# Side-chain replacements in a minibinder against a DUF4242 protein

The target is a DUF4242 domain-containing protein from Gammaproteobacteria.

Target sequence: MMKNYMVAHTFKSEEHRSKHFEASSQLTPEYMREHMKNDSASFQMNWGNPDEMVTYCWWKAESPAAILEMLGEMAELYHNDIKEMPLVANVAD

Starting binder sequence: SRMVEKLRERVRGSEPLRRFLGRLERFFARARRTGKYTPEEIRNMPRTQLLSLEVVYGELDTDELVEMVKEYAEEVIEELQ

The two are predicted to dock like this:
């Protein structure tokens, strides 16, 4: 059963932040839509400010572990705070 | 399986590679338990995990590793038929 999660990724250091941005600069939204999903986890959205040490992601997933498994080695760049968010109100068009 | 023993030896001394092998083993255990993954999904999951290693750590000397991982996936597929 898929649930909504908010993930706060706090970079472990400025070096880890740099690796995150180097890696993510190679990913288009179209690529992420096609490839950051499987039967147990599906990436939805990221909010970030490149000057900050934290970035935020919305996932639909079976569990926090499913999110970490999908992230693979990227998860090692962060301290990961994963919270289920059962209530969602989206007023965007 | 015979390939997983070779992979365990290949990844010794590398924490990122040991984590990678652990993720493969957990995914394949789920595939065996549930029967819900096609052969193509079983082949493709290791490719995605190898990509994350290359993205984070750059180029690895991975030709042997890639072939070993492909063979491991084929062993799992054969077990499920």
């Amino acid at each position: 059963m898929m649930k909504n999660y908010m993930v706060a990724h706090t970079f472990k250091s400025e070096e880890h932040r740099s690796k995150h941005f180097e890696a993510s600069s190679q990913l288009t939204p179209e690529y992420m839509r096609e490839h950051m999903k499987n039967d147990s986890a599906s990436f939805q959205m990221n909010w970030g400010n490149p000057d900050e040490m934290v970035t935020y992601c919305w996932w639909k997933a079976e569990s926090p572990a499913a999110i970490l498994e999908m992230l693979g080695e990227m998860a090692e760049l962060y301290h990961n705070d994963i919270k289920e968010m059962p209530l969602v109100a989206n007023v965007a068009d | 399986s015979r390939m997983v023993e070779k992979l365990r030896e290949r990844v010794r001394g590398s924490e990122p590679l040991r984590r990678f092998l652990g993720r493969l083993e957990r995914f394949f255990a789920r595939a065996r338990r549930t029967g819900k993954y096609t052969p193509e999904e079983i082949r493709n999951m290791p490719r995605t995990q190898l990509l994350s290693l290359e993205v984070v750590y750059g180029e690895l000397d991975t030709d042997e590793l890639v072939e070993m991982v492909k063979e491991y996936a084929e062993e799992v597929i054969e077990e499920l038929q």

All structures and outcomes here come from computational predictions of the binding interface, not from measurements.

## Helices 2 and 3 at the target's acidic patch

Binder Arg23 forms a salt bridge with target Glu73 and rests against Glu69 and Gly72, while binder Tyr57 hydrogen-bonds to Glu73. How is binding affected by Arg23→His/Tyr57→Arg?

Prediction: Very negatively, and the starting design remains the running best. No reliable complex emerges. Shorter, mostly neutral histidine probably suits the glutamates poorly, though either replacement could contribute.

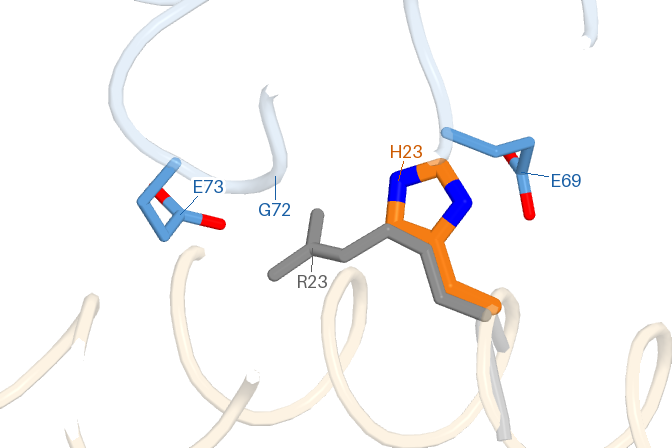
Arg23→His overlaid on the earlier pose near target Glu69, Gly72 and Glu73, with the old side chain gray, the new one orange and target residues blue. Here and below, any dashes link polar atoms that lie close in one sampled model; a bond that most other predictions lack is treated as absent in the text.

Binder Gln49 hydrogen-bonds to the backbone of target Glu69; binder Leu24 has no stable contact. Does Leu24→Val/Gln49→Glu compromise binding relative to the running best?

Prediction: Yes, it compromises it, and the binder's placement becomes uncertain. Glutamate cannot donate glutamine's hydrogen bond and may be repelled by this acidic surface.

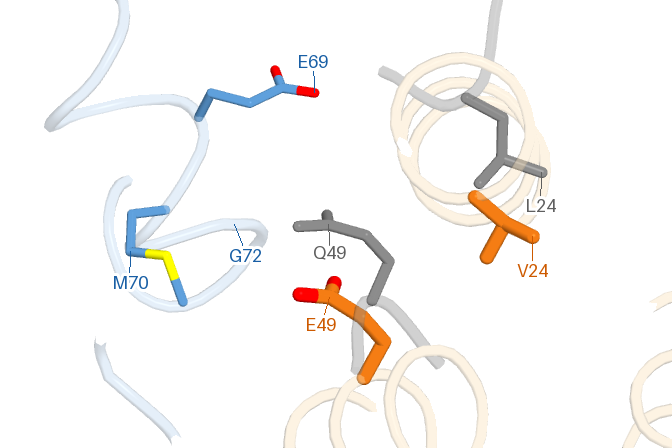
Gln49→Glu and Leu24→Val, with target Glu69, Met70 and Gly72.

In the binder, Arg19 pairs with target Glu73 and Glu76, Leu53 leans on Glu73, and Glu41 has no steady partner. How would Arg19→His/Glu41→Ala/Leu53→Phe change engagement with the target?

Prediction: It weakens engagement. Without a dependable structure, lost positive charge and added bulk are only possible causes.

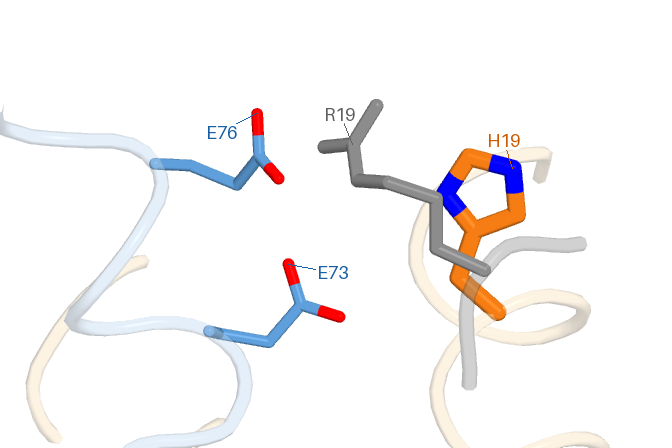
Arg19→His beside target Glu73 and Glu76.

Binder Gly58 and Glu67 lack stable contacts, unlike Gln49 with its bond to target Glu69. True or false: Gln49→Glu/Gly58→Pro/Glu67→Arg would outperform the running best.

Prediction: False, it would underperform, with no clear binding mode. Both steps containing Gln49→Glu lose ground, which casts suspicion on it without isolating it.

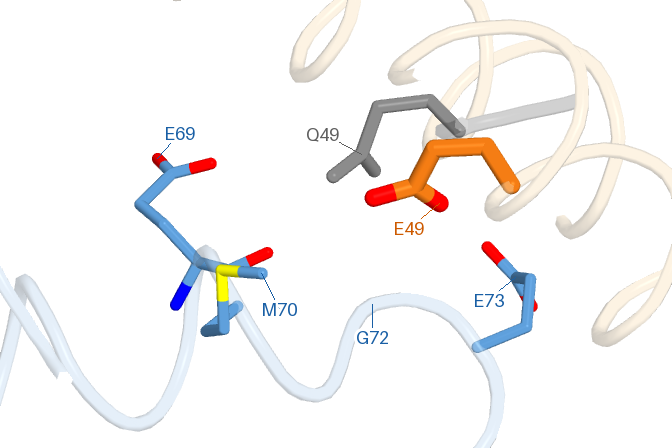
Gln49→Glu near target Glu69, Met70, Gly72 and Glu73.

Binder Arg19 forms salt bridges with target Glu73 and Glu76, as Arg26 does with Glu69 and Arg30 with Glu62. In the model, does Arg19→Met/Arg26→Lys/Arg30→Pro tighten or loosen the complex?

Prediction: It loosens it greatly, leaving the arrangement unresolved. Plausibly, helix 2 suffers both from reduced positive charge and from proline disrupting its backbone hydrogen bonds.

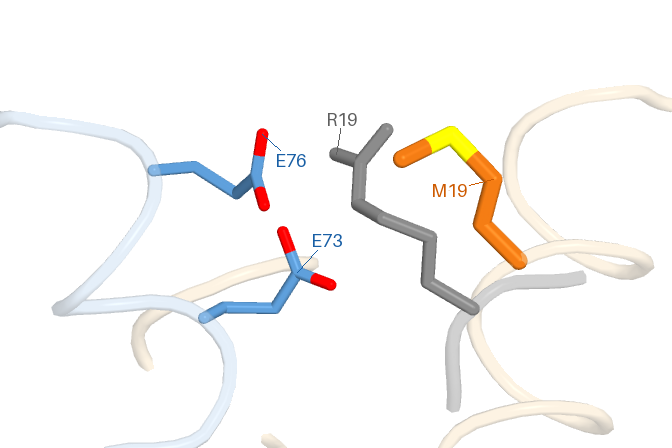
Arg19→Met overlaid on the earlier pose, with target Glu73 and Glu76.

Binder Arg26 pairs with target Glu69. Binder Ser52 bonds to the backbone of target Glu73, a residue that binder Leu53 also touches. How is binding affected by Arg26→His/Ser52→Asp/Leu53→Phe?

Prediction: Very negatively. The binder cannot be placed reliably, perhaps because it gives up a positive charge and adds a negative one opposite the glutamates.

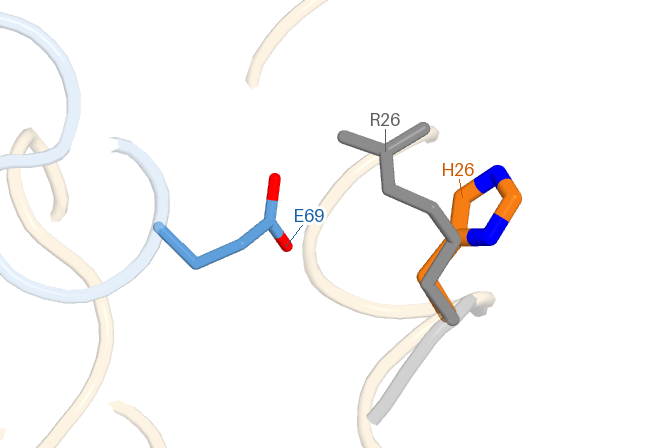
Arg26→His overlaid on the earlier pose, with target Glu69.

## Helix 3 and the following loop

Binder Leu51 only grazes target Tyr31, and binder Glu40 and Arg47 make no lasting contact. Does Glu40→Arg/Arg47→Glu/Leu51→Phe compromise binding relative to the running best?

Prediction: No, it is a large improvement and becomes the running best. Arg40 forms a salt bridge with target Glu34, Glu47 hydrogen-bonds to target His35, and Phe51 lies against target Ala23, Gln26 and Leu27. Binder Asn44 also gains a bond to Glu34, while Ser52 loses its bond to target Glu73. Matched charges and a broader nonpolar side chain probably help, but their shares cannot be separated.

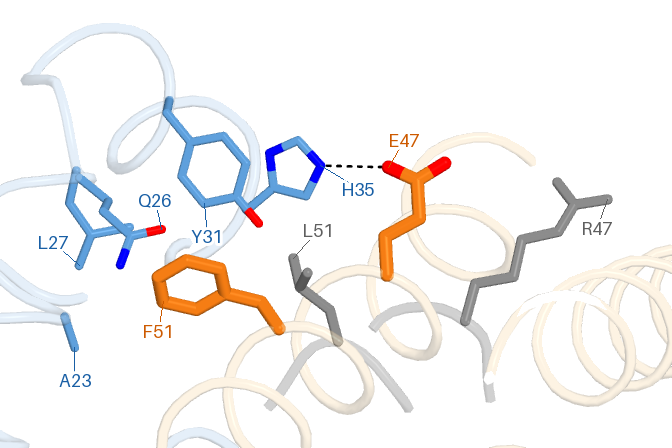
Leu51→Phe and Arg47→Glu, with target Ala23, Gln26, Leu27, Tyr31 and His35.

In the binder's loop, Tyr57 touches and hydrogen-bonds to target Glu73, while Gly58 has no steady partner. How would Tyr57→Leu/Gly58→Pro change engagement?

Prediction: It strengthens engagement, and both replacements carry forward. Neither new residue holds a target contact, so direct interactions do not explain the gain. Proline may stiffen the loop and shift helix 3, where Phe51 now reaches target Met74 and Ser52 settles against target Gly72 and Glu73.

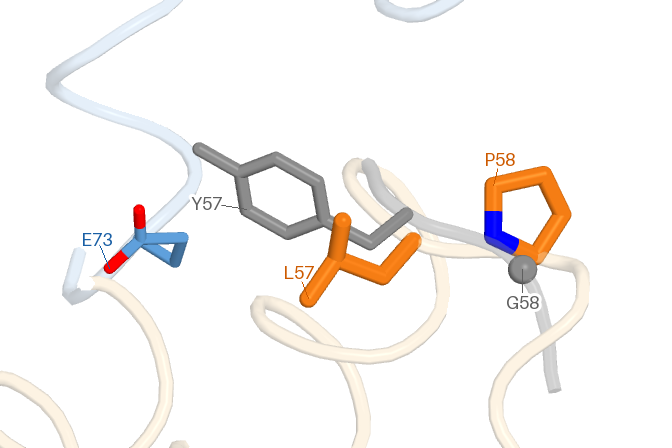
Tyr57→Leu and Gly58→Pro, with target Glu73.

Binder Ser52 now bonds to the backbone of target Leu71 and touches Gly72, Glu73 and Met74. Binder Thr48 bonds to the backbone of target His35; binder Met3 has no stable contact. True or false: Met3→Gln/Thr48→Ala/Ser52→Gln would outperform the running best.

Prediction: False, it would fall far short. Both backbone bonds vanish: Ala48 merely brushes target Tyr31 and His35, and Gln52 rests on Met74. A long polar side chain may be poorly accommodated beside that methionine.

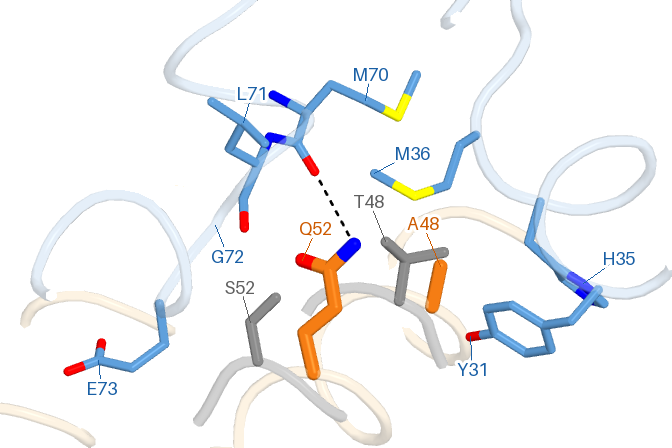
Ser52→Gln and Thr48→Ala, with target residues including Tyr31, His35, Leu71 and Glu73.

Binder Thr48 has its backbone bond to target His35, whereas binder Asp61 lacks a steady contact. In the model, does Thr48→Ala/Asp61→Val tighten or loosen the complex?

Prediction: Neither; binding is about the same, and the running best stands. Ala48 still touches His35, so the hydrogen bond seems dispensable. This points to Gln52 as the likelier problem in the previous step.

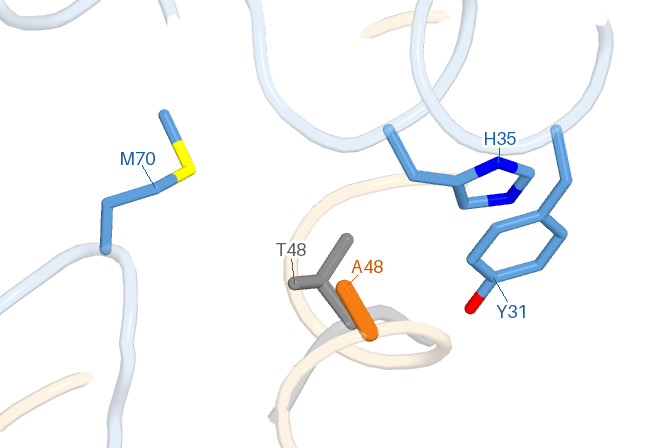
Thr48→Ala near target Tyr31, His35 and Met70.

Binder Arg19 pairs with target Glu73, and binder Thr48 and Ser52 bond to the target backbone at His35 and Leu71. How is binding affected by Arg19→Lys/Thr48→Ala/Ser52→Ala?

Prediction: It isn't, really, and nothing carries forward. Lys19 keeps the charge but loses the salt bridge, while Ala48 touches His35 and Ala52 touches target Met74. New packing by binder Leu53 and Val56 may offset the lost bonds.

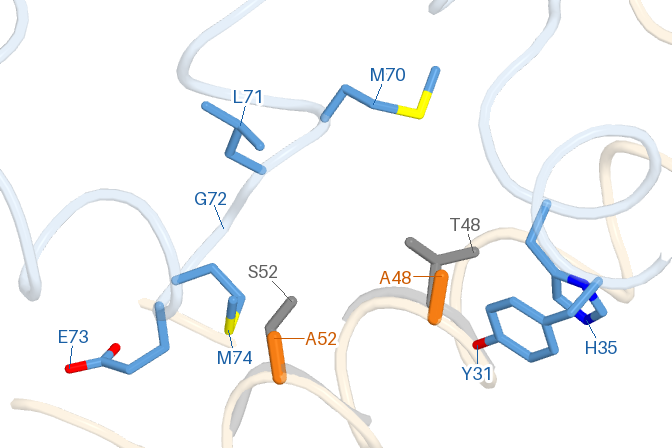
Ser52→Ala and Thr48→Ala, with target residues including His35, Leu71 and Met74.

## Helix 2 opposite target Glu73

Binder Pro16 and Leu53 only skim target Glu73, the salt-bridge partner of binder Arg19. Does Pro16→His/Arg19→Asn/Leu53→His compromise binding relative to the running best?

Prediction: Yes, severely, and no trustworthy complex results. Since Lys19 is tolerated without the bridge, the cause may be the lost positive charge or the new histidines.

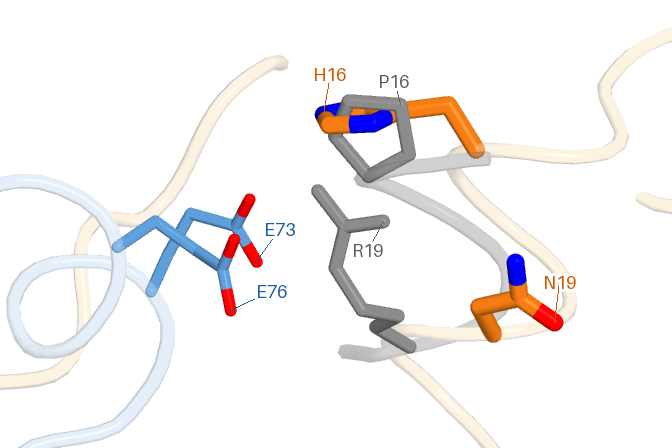
Arg19→Asn and Pro16→His overlaid on the earlier pose, with target Glu73 and Glu76.

Binder Arg23 lies across target Glu69 and Gly72 and pairs with Glu73; binder Lys36 touches target Asp39. How would Arg23→Tyr/Lys36→Arg change engagement?

Prediction: It weakens engagement sharply. Tyr23 retains only the Gly72 contact, although Arg36 gains a salt bridge with Asp39. Losing Arg23's charge among the glutamates is the likelier cause.

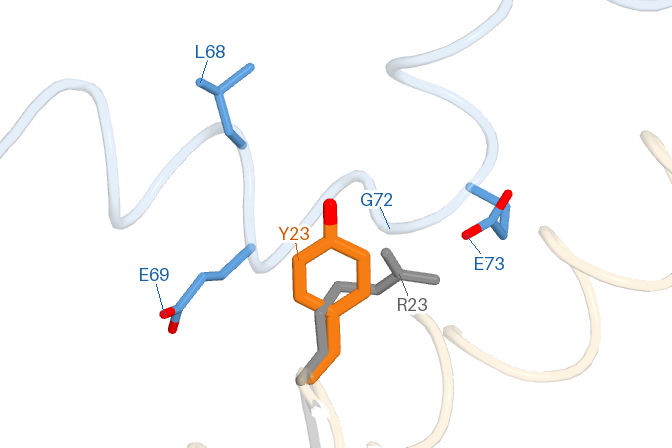
Arg23→Tyr beside target Leu68, Glu69, Gly72 and Glu73.

Binder Asn44 hydrogen-bonds to target Glu34 and touches His35. Binder Arg23 pairs with target Glu73, which binder Leu53 scarcely reaches. True or false: Arg23→Tyr/Asn44→Thr/Leu53→Asn would outperform the running best.

Prediction: False, it would do far worse, with no settled placement. This again suggests that Arg23 matters, though threonine might also miss Asn44's bonds.

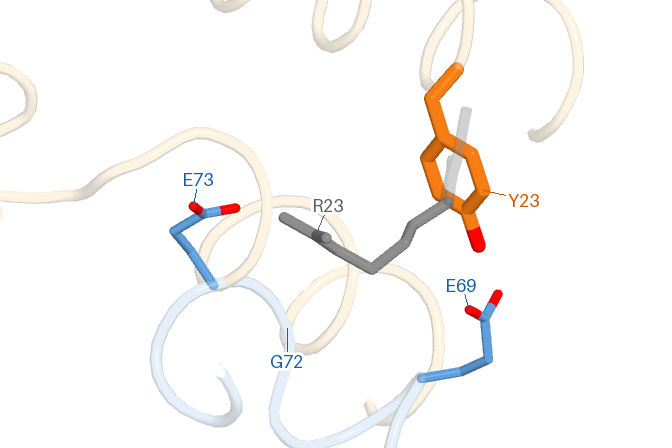
Arg23→Tyr overlaid on the earlier pose, with target Glu69, Gly72 and Glu73.

## Helix 3 around target Met74

Binder Phe51 contacts target Ala23, Gln26, Leu27 and Met74. Binder Ser52 bonds to the backbone of target Leu71, and binder Phe27 grazes target Asn38. In the model, does Phe27→Tyr/Phe51→Ile/Ser52→Ala tighten or loosen the complex?

Prediction: It loosens it greatly. Ile51 touches target Gln26, Leu27 and Tyr31 but misses Ala23 and Met74, while Tyr27 and Ala52 make only glancing contacts. Ala52 is tolerated in an earlier step, so losing the broad ring at 51 is the leading suspect.

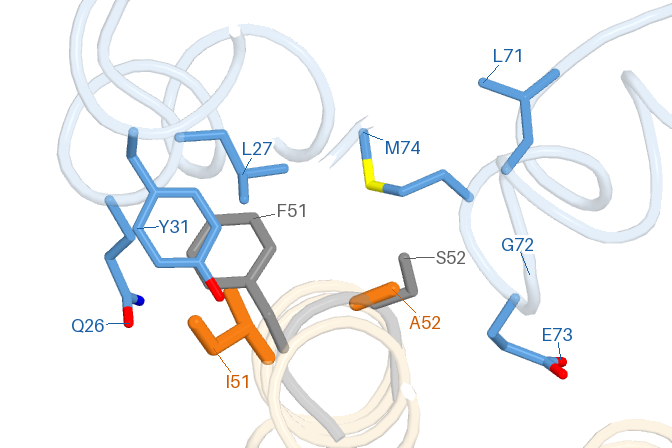
Phe51→Ile and Ser52→Ala, with target residues including Gln26, Leu27, Tyr31 and Met74.

Besides bonding to target Leu71, binder Ser52 touches target Gly72, Glu73 and Met74; binder Leu57 and Asp61 have no steady partners. How is binding affected by Ser52→Phe/Leu57→Tyr/Asp61→Val?

Prediction: Positively, and this becomes the running best. Phe52 nestles against target Met36, Leu71 and Met74, Tyr57 touches target Glu73, and Val61 has no stable contact. Covering this nonpolar patch probably outweighs serine's lost bond, though the other replacements may contribute.

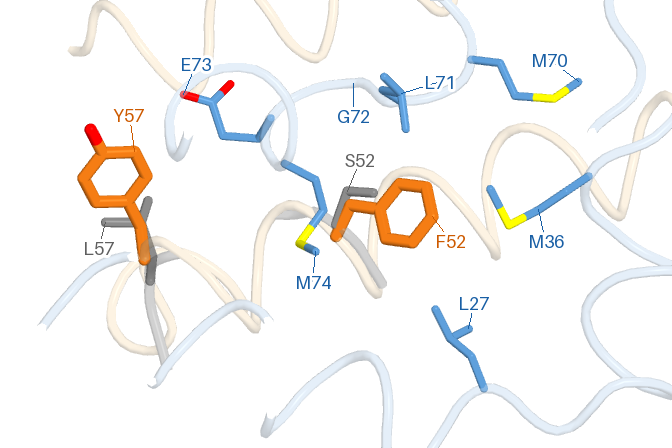
Ser52→Phe and Leu57→Tyr, with target residues including Met36, Leu71, Glu73 and Met74.

## The whole interface

The best design overall carries Glu40→Arg/Arg47→Glu/Leu51→Phe/Ser52→Phe/Gly58→Pro/Asp61→Val, with tyrosine back at 57. Its interface is confidently modelled, and it is predicted to bind far better than the start.

Final binder sequence: SRMVEKLRERVRGSEPLRRFLGRLERFFARARRTGKYTPREIRNMPETQLFFLEVVYPELVTDELVEMVKEYAEEVIEELQ

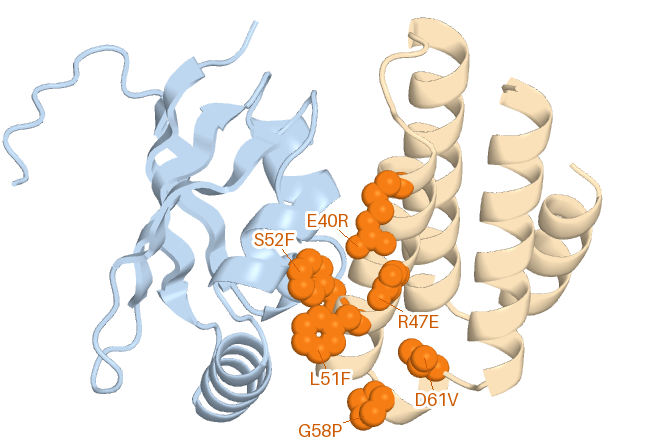
The final complex, with the target pale blue, the binder pale orange and side chains that differ from the start as orange spheres.

The predictions favor a positively charged helix 2: binder Arg19 and Arg23 facing target Glu73, Arg26 facing Glu69, and Arg30 facing Asp39 and Glu62. Lysine appears acceptable at 19.

On helix 3, they favor aromatic rings at 51 and 52, the first against target Ala23, Gln26 and Leu27, the second against Met36, Leu71 and Met74. Binder Val55 and Val56 extend this packing. Among polar contacts, binder Arg40 and Asn44 engage target Glu34, Glu47 meets target His35, and Gln49 bonds to the target backbone at Glu69 and Met70. Position 48 accepts threonine or alanine.

The predictions disfavor variants that strip positive charge from helix 2, put proline at 30, introduce acids at 49 or 52, place glutamine at 52, or trade Phe51 for isoleucine. Each of these replacements comes with others, so its individual effect remains an inference.